Nanobody substitutions against an RbsD/FucU protein

The target is an RbsD or FucU transport protein from Eubacteriales.

Target sequence: MLRGISPLISPELLKILCEMGHGDDILIADANFPAASMGRIVLQCPGIDACSLLAAILKLFPLDHLVDAPMRLMAVEEGDQYLGIPEIWNRFQKVAETYQYGVKMLQIERQEFYRQSRQAYAIIQTGEKALYGNLLLKKGVIRE

Starting nanobody, numbered sequentially along the chain: EVQLVESGGGLVQAGGSLRLSCVASGISLKNSWNAWYRQPPGNERDWVATISLGGSAYADSVKGRFTVSRDNAKNTLYLQMNSLEPEDTATYYCWDFFGNIWGQGTLVTVSS

Folding the sequences together gives this model.
Amino acid sequence: MLRGISPLISPELLKILCEMGHGDDILIADANFPAASMGRIVLQCPGIDACSLLAAILKLFPLDHLVDAPMRLMAVEEGDQYLGIPEIWNRFQKVAETYQYGVKMLQIERQEFYRQSRQAYAIIQTGEKALYGNLLLKKGVIRE
Amino acid sequence: EVQLVESGGGLVQAGGSLRLSCVASGISLKNSWNAWYRQPPGNERDWVATISLGGSAYADSVKGRFTVSRDNAKNTLYLQMNSLEPEDTATYYCWDFFGNIWGQGTLVTVSS
Repeated sequence: MLRGISPLISPELLKILCEMGHGDDILIADANFPAASMGRIVLQCPGIDACSLLAAILKLFPLDHLVDAPMRLMAVEEGDQYLGIPEIWNRFQKVAETYQYGVKMLQIERQEFYRQSRQAYAIIQTGEKALYGNLLLKKGVIRE
Repeated sequence: EVQLVESGGGLVQAGGSLRLSCVASGISLKNSWNAWYRQPPGNERDWVATISLGGSAYADSVKGRFTVSRDNAKNTLYLQMNSLEPEDTATYYCWDFFGNIWGQGTLVTVSS
């Protein structure tokens, strides 16, 4: 363990976060997401919920302010529209506002979400049970 | 400077039609999650319709009568209301999830 780094950040995850460059993506995936089939580095974190992990990451990880949506969600299918906004999306917004003011979050179409996931630097498979709890993060730069 | 502005409300007789507009400025409605809500006099705000990338959904009370749509070129959300009934009388609000913003509302009164 290190001072200033959450115990939720494993040595392997810390290494990945450091290695990522400007514009690289990392996916925080819910428990149902097919992370292993995406062909990327997969970190298994089954005991961790997505919002706790997001908060721990955003303390260290700069989001890209040069793009319209450094945080991206997978669009809700037509058959699930009647359920309304996934509750976890509200929680993601609150976590983001706490750590990185002015960061925008948008949704993208399901197949495009999969395509971007296959291009991500790494995927973190969490134990998040909420539906639509998948969040792509784009790394920015640290400024003085 | 981020705003949603509803218009098109008014007085209409039962069986009539109205089209509500919601013009967005400072945010884009493209690829967003938008909804219409309504607040009848003396009641809480009720969900009416949703439009997002995944499609549209409607409250049971308005299915088949109301249609939600977007015009991305005009950055405008619409609610087409047909076969209006007195119980549709309410102030209608548009909402954008990603901008976390509501419009000021437009009043619809349906007389018998």

All structures and binding outcomes here are computed, not measured.

Step 1. The predicted consequence of F97Y is strengthened binding. In the starting design, F97 in the binder's CDR3 rests against the target's I85, W89 and N90. Tyrosine keeps the packing on I85 and W89 and adds hydrogen bonds to N90's backbone and side chain. Its hydroxyl likely gives this polar helix residue a partner that phenylalanine cannot offer. The Y97 design becomes the reference.

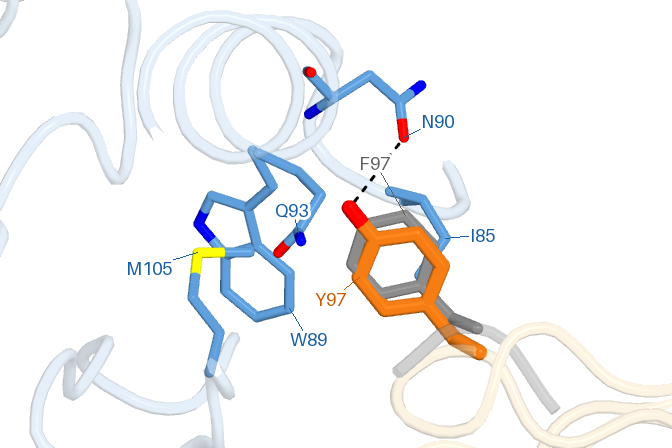
F97Y near target I85, W89 and N90, with the old side chain in gray, the new one in orange and target residues in blue. In every panel, a dashed line is a polar contact in that particular model; only those that persist from model to model count as bonds in the text.

Step 2. With S52L applied, predicted binding is greatly reduced. The binder's S52, in CDR2, hydrogen-bonds to the target's Q81, while the leucine variant has no reliable docked position. Leucine's side chain cannot make that bond and may be too bulky for the space. The reference keeps S52.

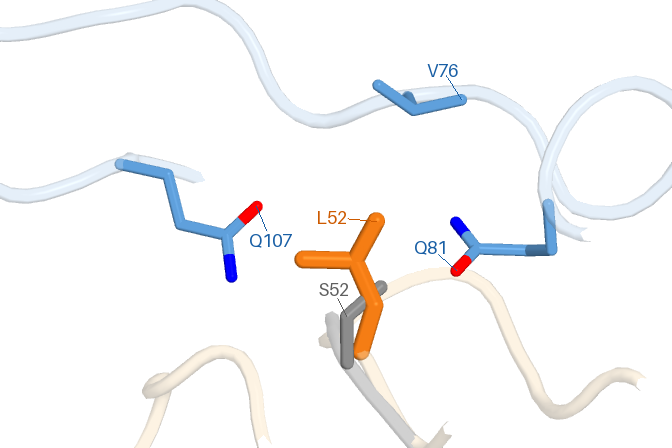
S52L overlaid on the earlier design's pose, with target V76, Q81 and Q107.

Step 3. The sequence containing G54D is expected to bind far more loosely and is set aside. In the reference, CDR2's G54 makes a backbone-to-backbone hydrogen bond with the target's E78. The variant cannot be placed with confidence. Aspartate may be repelled by the target's acidic E77 and E78, or the binder loop may need glycine's flexibility.

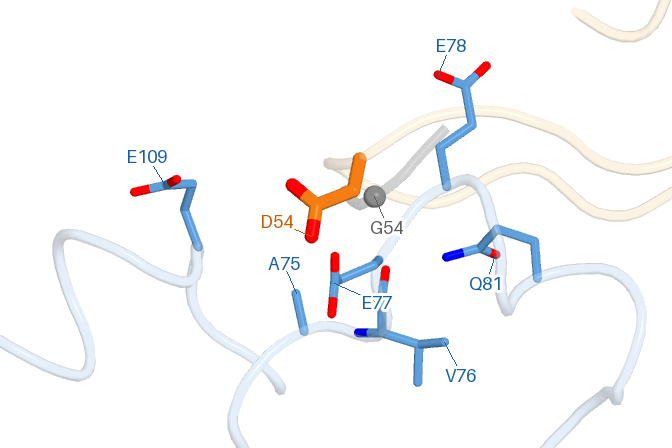
G54D overlaid on the earlier design's pose, with target E77, E78 and Q81.

Step 4. Introduced into the binder, Y97R severely compromises predicted affinity. Tyrosine's packing on target I85 and W89 and its bonds to N90 give way to an uncertain complex. Arginine can donate hydrogen bonds, but its flexible, charged side chain is probably a poor substitute for a ring on this largely hydrophobic patch. Y97 stays.

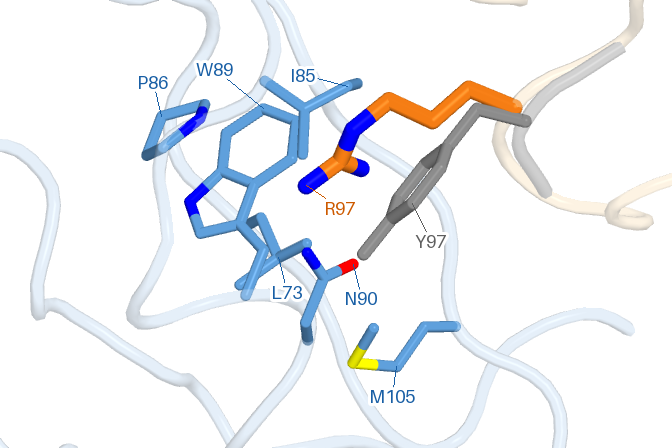
Y97R overlaid on the earlier design's pose, with target I85, W89 and N90.

Step 5. For Y97D, the computed change in binding is a large decrease, and no dependable pose emerges. Aspartate is probably too short to cover the target's I85 and W89 while reaching N90 as tyrosine does. Burying its charge there would also be costly. The reference is unchanged.

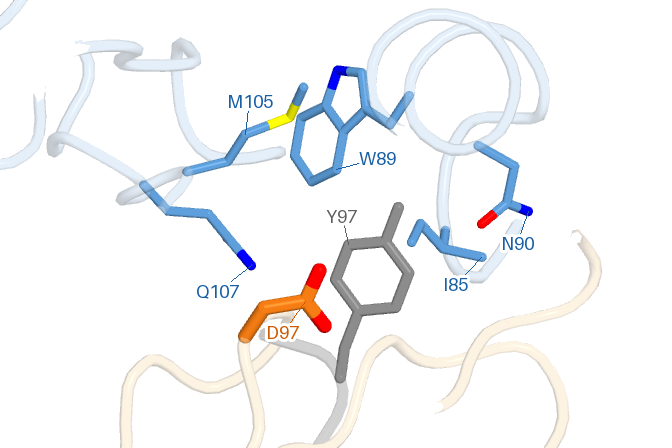
Y97D with target I85, W89 and N90.

Step 6. The modelled consequence of Y97W is much weaker binding. Tryptophan is aromatic like the tyrosine it replaces, yet the variant finds no convincing position on the target. Its broader ring and differently placed donor may make it harder to combine packing on target I85 and W89 with bonding to N90. Tyrosine is retained.

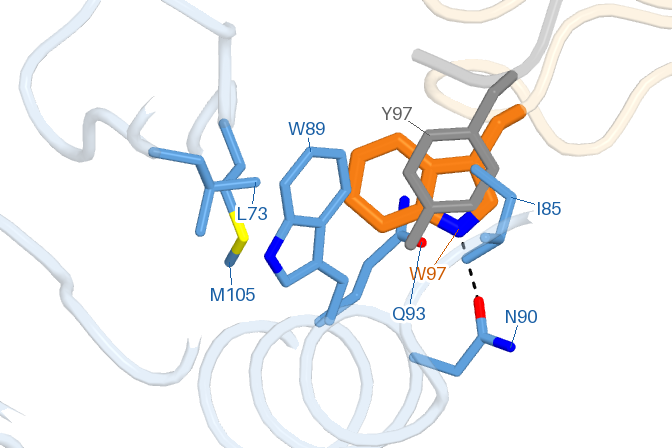
Y97W with target I85, W89, N90 and Q93.

Step 7. With F98V applied, binding is presumably much reduced. The binder's F98, also in CDR3, nestles against the target's W89 and the strand residues L73, M105, L106 and Q107. With valine, the docking becomes uncertain. This short, branched side chain probably leaves much of the ring's space empty, and F98 stays.

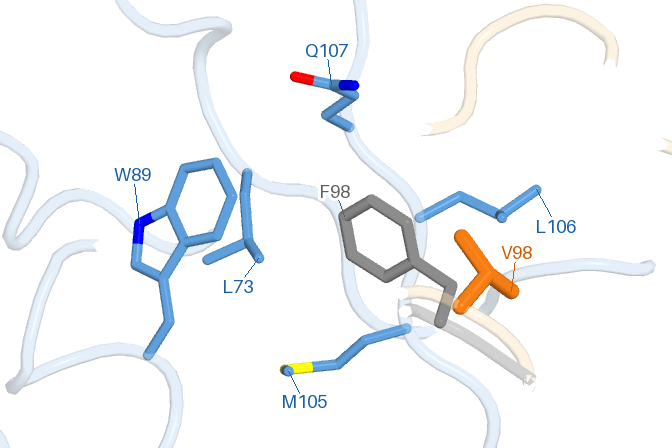
F98V overlaid on the earlier design's pose, with target L73, W89 and M105.

Step 8. The sequence containing Y97N is predicted to bind much less tightly, and it yields no trustworthy complex. Asparagine offers hydrogen bonding without a charge, but lacks tyrosine's reach toward target N90 and its flat surface for I85 and W89. Charge alone therefore seems unlikely to explain the earlier losses at this position. The reference holds.

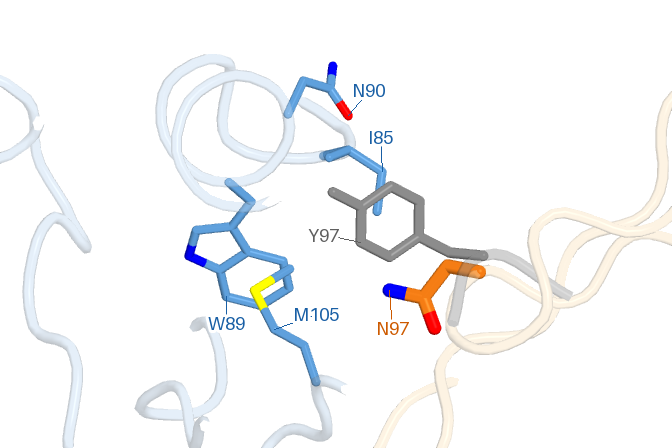
Y97N overlaid on the earlier design's pose, with target I85, W89 and N90.

Step 9. Introduced into the binder, F98Y sharply lowers the expected affinity and is dropped. The variant has no well-defined pose, although only a hydroxyl is added. The same addition helps at binder position 97, where it can meet target N90. Among the target's L73, W89 and M105, it may have neither room nor a partner.

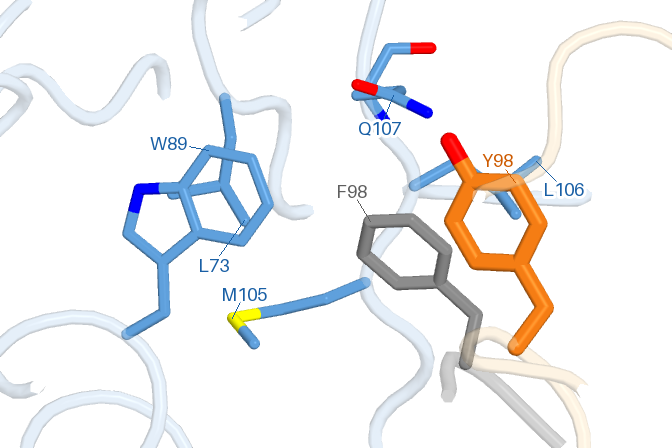
F98Y overlaid on the earlier design's pose, with target L73, W89 and M105.

Step 10. For F98W, predicted binding falls steeply, and the binder's placement is again in doubt. Tryptophan supplies more aromatic surface, but the space that phenylalanine occupies between the target's W89 and its strands may not admit a double ring. The reference keeps F98.

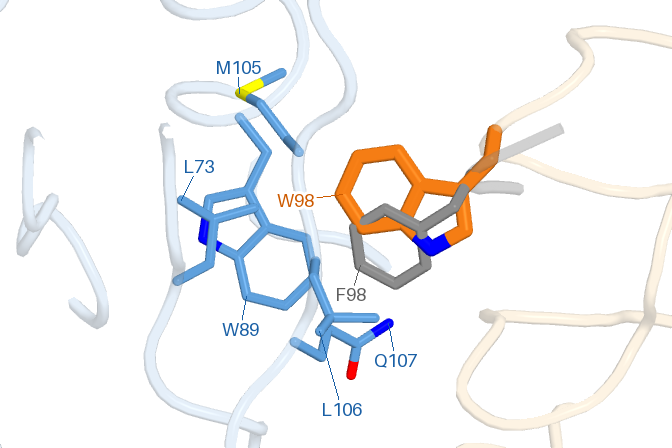
F98W with target L73, W89, M105 and Q107.

Step 11. F98L has the predicted consequence of greatly weakened binding, with no secure pose. Leucine is hydrophobic but lacks phenylalanine's flat face for packing against target L73, W89 and M105. Since smaller and larger replacements all fare badly, the site seems to select for shape as well as hydrophobicity. F98 remains.

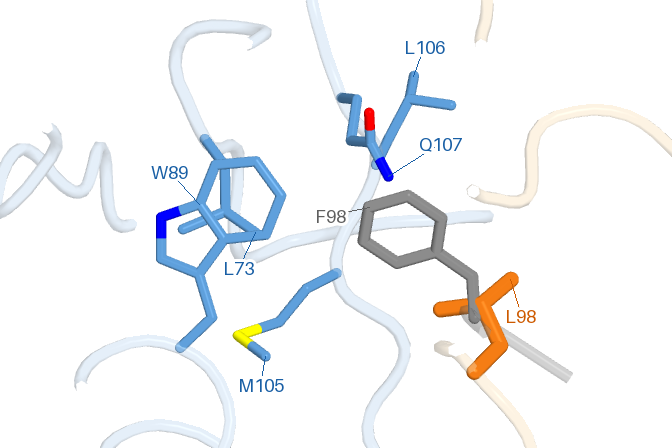
F98L with target L73, W89, M105 and Q107.

Step 12. With L53H applied, modelled binding is strongly reduced. The binder's L53, in CDR2, lies against the target's A75, Q107 and I108, whereas the histidine variant does not dock convincingly. A polar, rigid ring probably suits the nonpolar A75 and I108 less well than leucine does. L53 is kept.

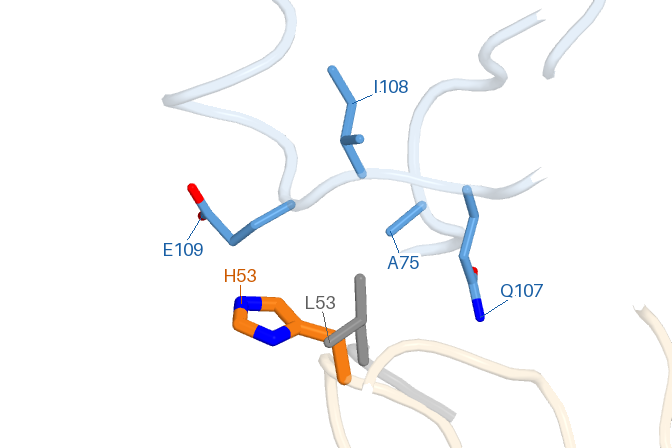
L53H overlaid on the earlier design's pose, with target A75, Q107 and I108.

Step 13. The sequence containing G55F is predicted to bind far more tightly. In CDR2, G55 only grazes the target's E78 and Q81, while phenylalanine packs against both and against V76. Nearby contacts rearrange: binder S52 switches its hydrogen bond from target Q81 to Q107, binder W33 leaves Q81, and binder G54 loses its backbone bond to E78. The new packing, perhaps helped by the S52 switch, appears to outweigh those losses. This design, carrying F55 and Y97, becomes the reference.

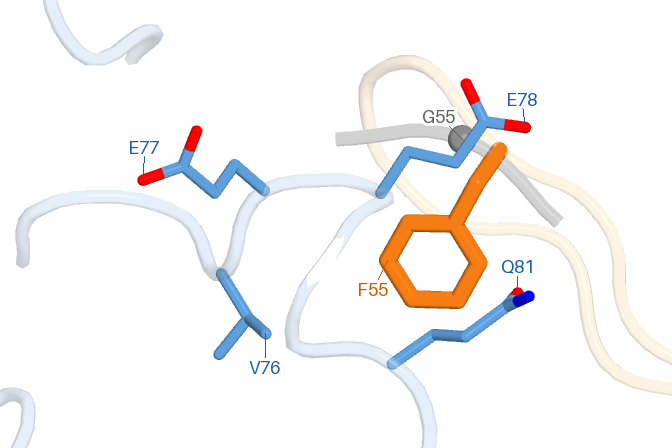
G55F with target V76, E77, E78 and Q81.

Step 14. Introduced into the new reference, N31D badly compromises computed affinity. The binder's N31, in CDR1, has a backbone hydrogen bond to the target's Q107. Aspartate keeps that bond, but the overall pose shifts. The local contact does not explain the loss, though a negative charge may be unwelcome at a site with several glutamates. N31 stays.

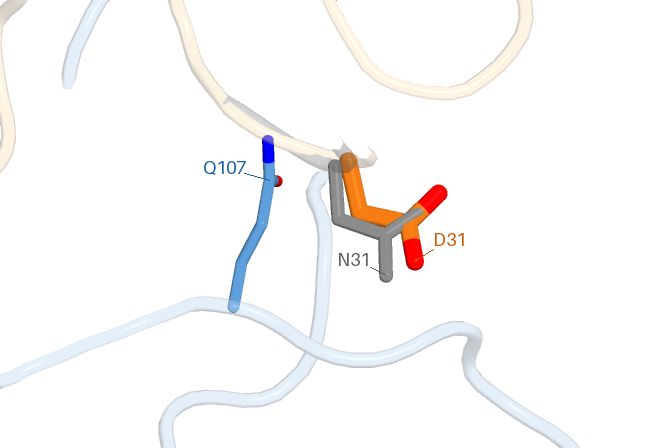
N31D with target Q107.

Step 15. For S56A, predicted binding is essentially unchanged. Serine and alanine at this CDR2 position both just brush the target's Q81, so the hydroxyl seems to contribute little. With no clear gain, the reference keeps S56.

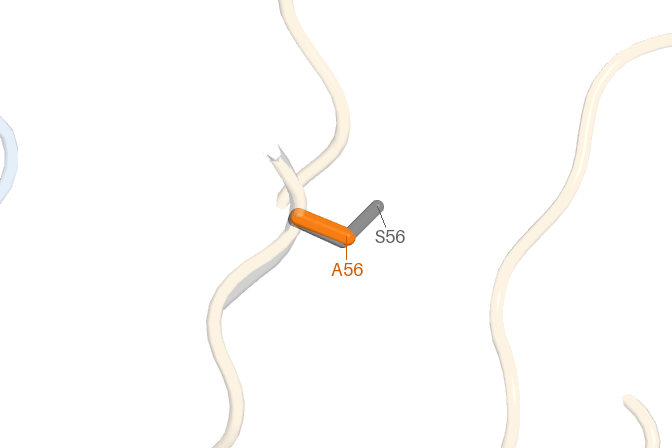
S56A, with no target residue close enough to be drawn.

Step 16. The expected consequence of N31S is roughly preserved binding. Serine keeps the backbone hydrogen bond to the target's Q107, which needs no particular side chain. Set beside the aspartate result, this suggests that the position accepts small neutral polar residues but dislikes negative charge. The reference retains N31.

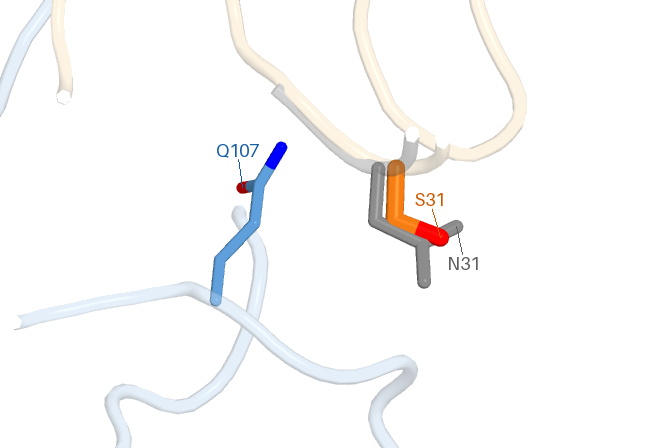
N31S with target Q107.

Step 17. With Y97W applied, this time alongside F55, predicted binding is reduced. The drop is milder than in step 6, and the variant now has a defined pose, perhaps because F55 steadies the complex. Tryptophan packs on the target's I85, W89 and N90 and hydrogen-bonds to N90, but lacks tyrosine's bond to the N90 backbone. That missing bond may account for the drop, and Y97 stays.

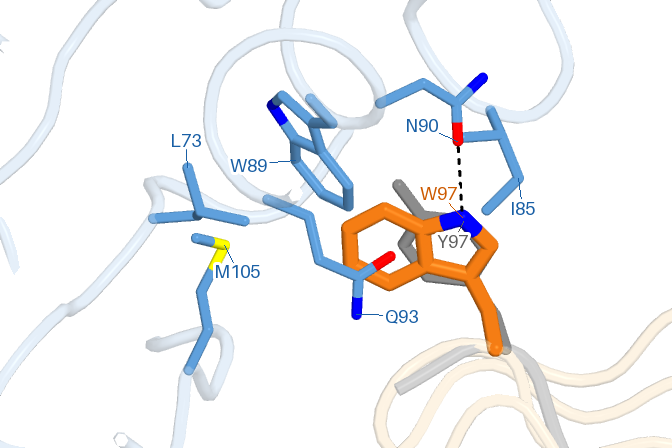
Y97W with target I85, W89, N90 and Q93.

Step 18. The sequence containing Y97D, now also with F55, is expected to bind far more loosely. As in step 5, no credible pose is found. The added CDR2 packing apparently cannot make up for trading tyrosine's contacts with target I85, W89 and N90 for a short, charged side chain. The reference stands.

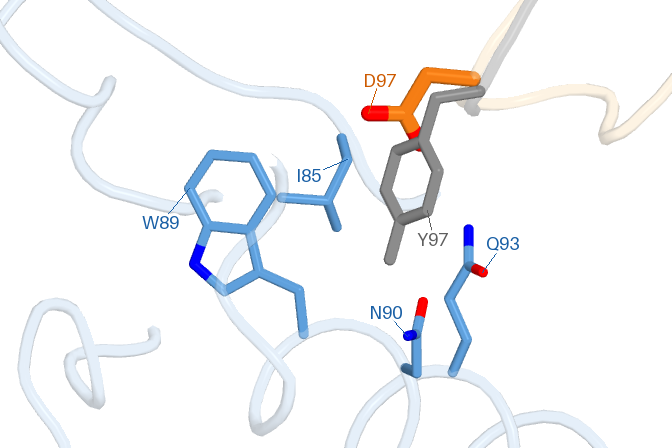
Y97D overlaid on the earlier design's pose, with target I85, W89 and N90.

The best design overall comes from step 13 and carries F97Y and G55F. Its predicted binding is far stronger than the starting nanobody's, and its interface is modelled with confidence.

Final sequence: EVQLVESGGGLVQAGGSLRLSCVASGISLKNSWNAWYRQPPGNERDWVATISLGFSAYADSVKGRFTVSRDNAKNTLYLQMNSLEPEDTATYYCWDYFGNIWGQGTLVTVSS

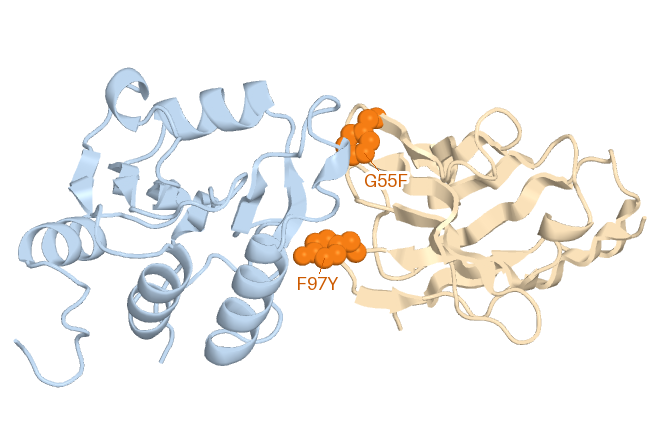
The whole final complex, with the target in pale blue, the binder in pale orange and the side chains that differ from the start as orange spheres.

Against this target, the predictions favor aromatic side chains matched closely to their sites. Binder position 97 does best with tyrosine, which covers target I85 and W89 and hydrogen-bonds to N90. Position 98 wants phenylalanine against target L73, W89 and M105 to Q107. Phenylalanine at position 55 adds packing on target V76, E78 and Q81. Around these, binder L53 supplies nonpolar contact with target A75 and I108, and binder W33, never varied, lies on target V76, G84, I85 and W89.

On the polar side, the favored design meets target Q107 with hydrogen bonds from the binder's S52 and the backbones of N31 and S32. There is some latitude at the edges, where serine at binder position 31 and alanine at 56 make little predicted difference.

The predictions argue against aspartate at binder positions 31, 54 and 97, against arginine, asparagine or tryptophan at 97, and against every replacement tried at 98. They also disfavor leucine at 52 and histidine at 53, though these, like the substitutions at 54 and 98, were tried only before F55 was added.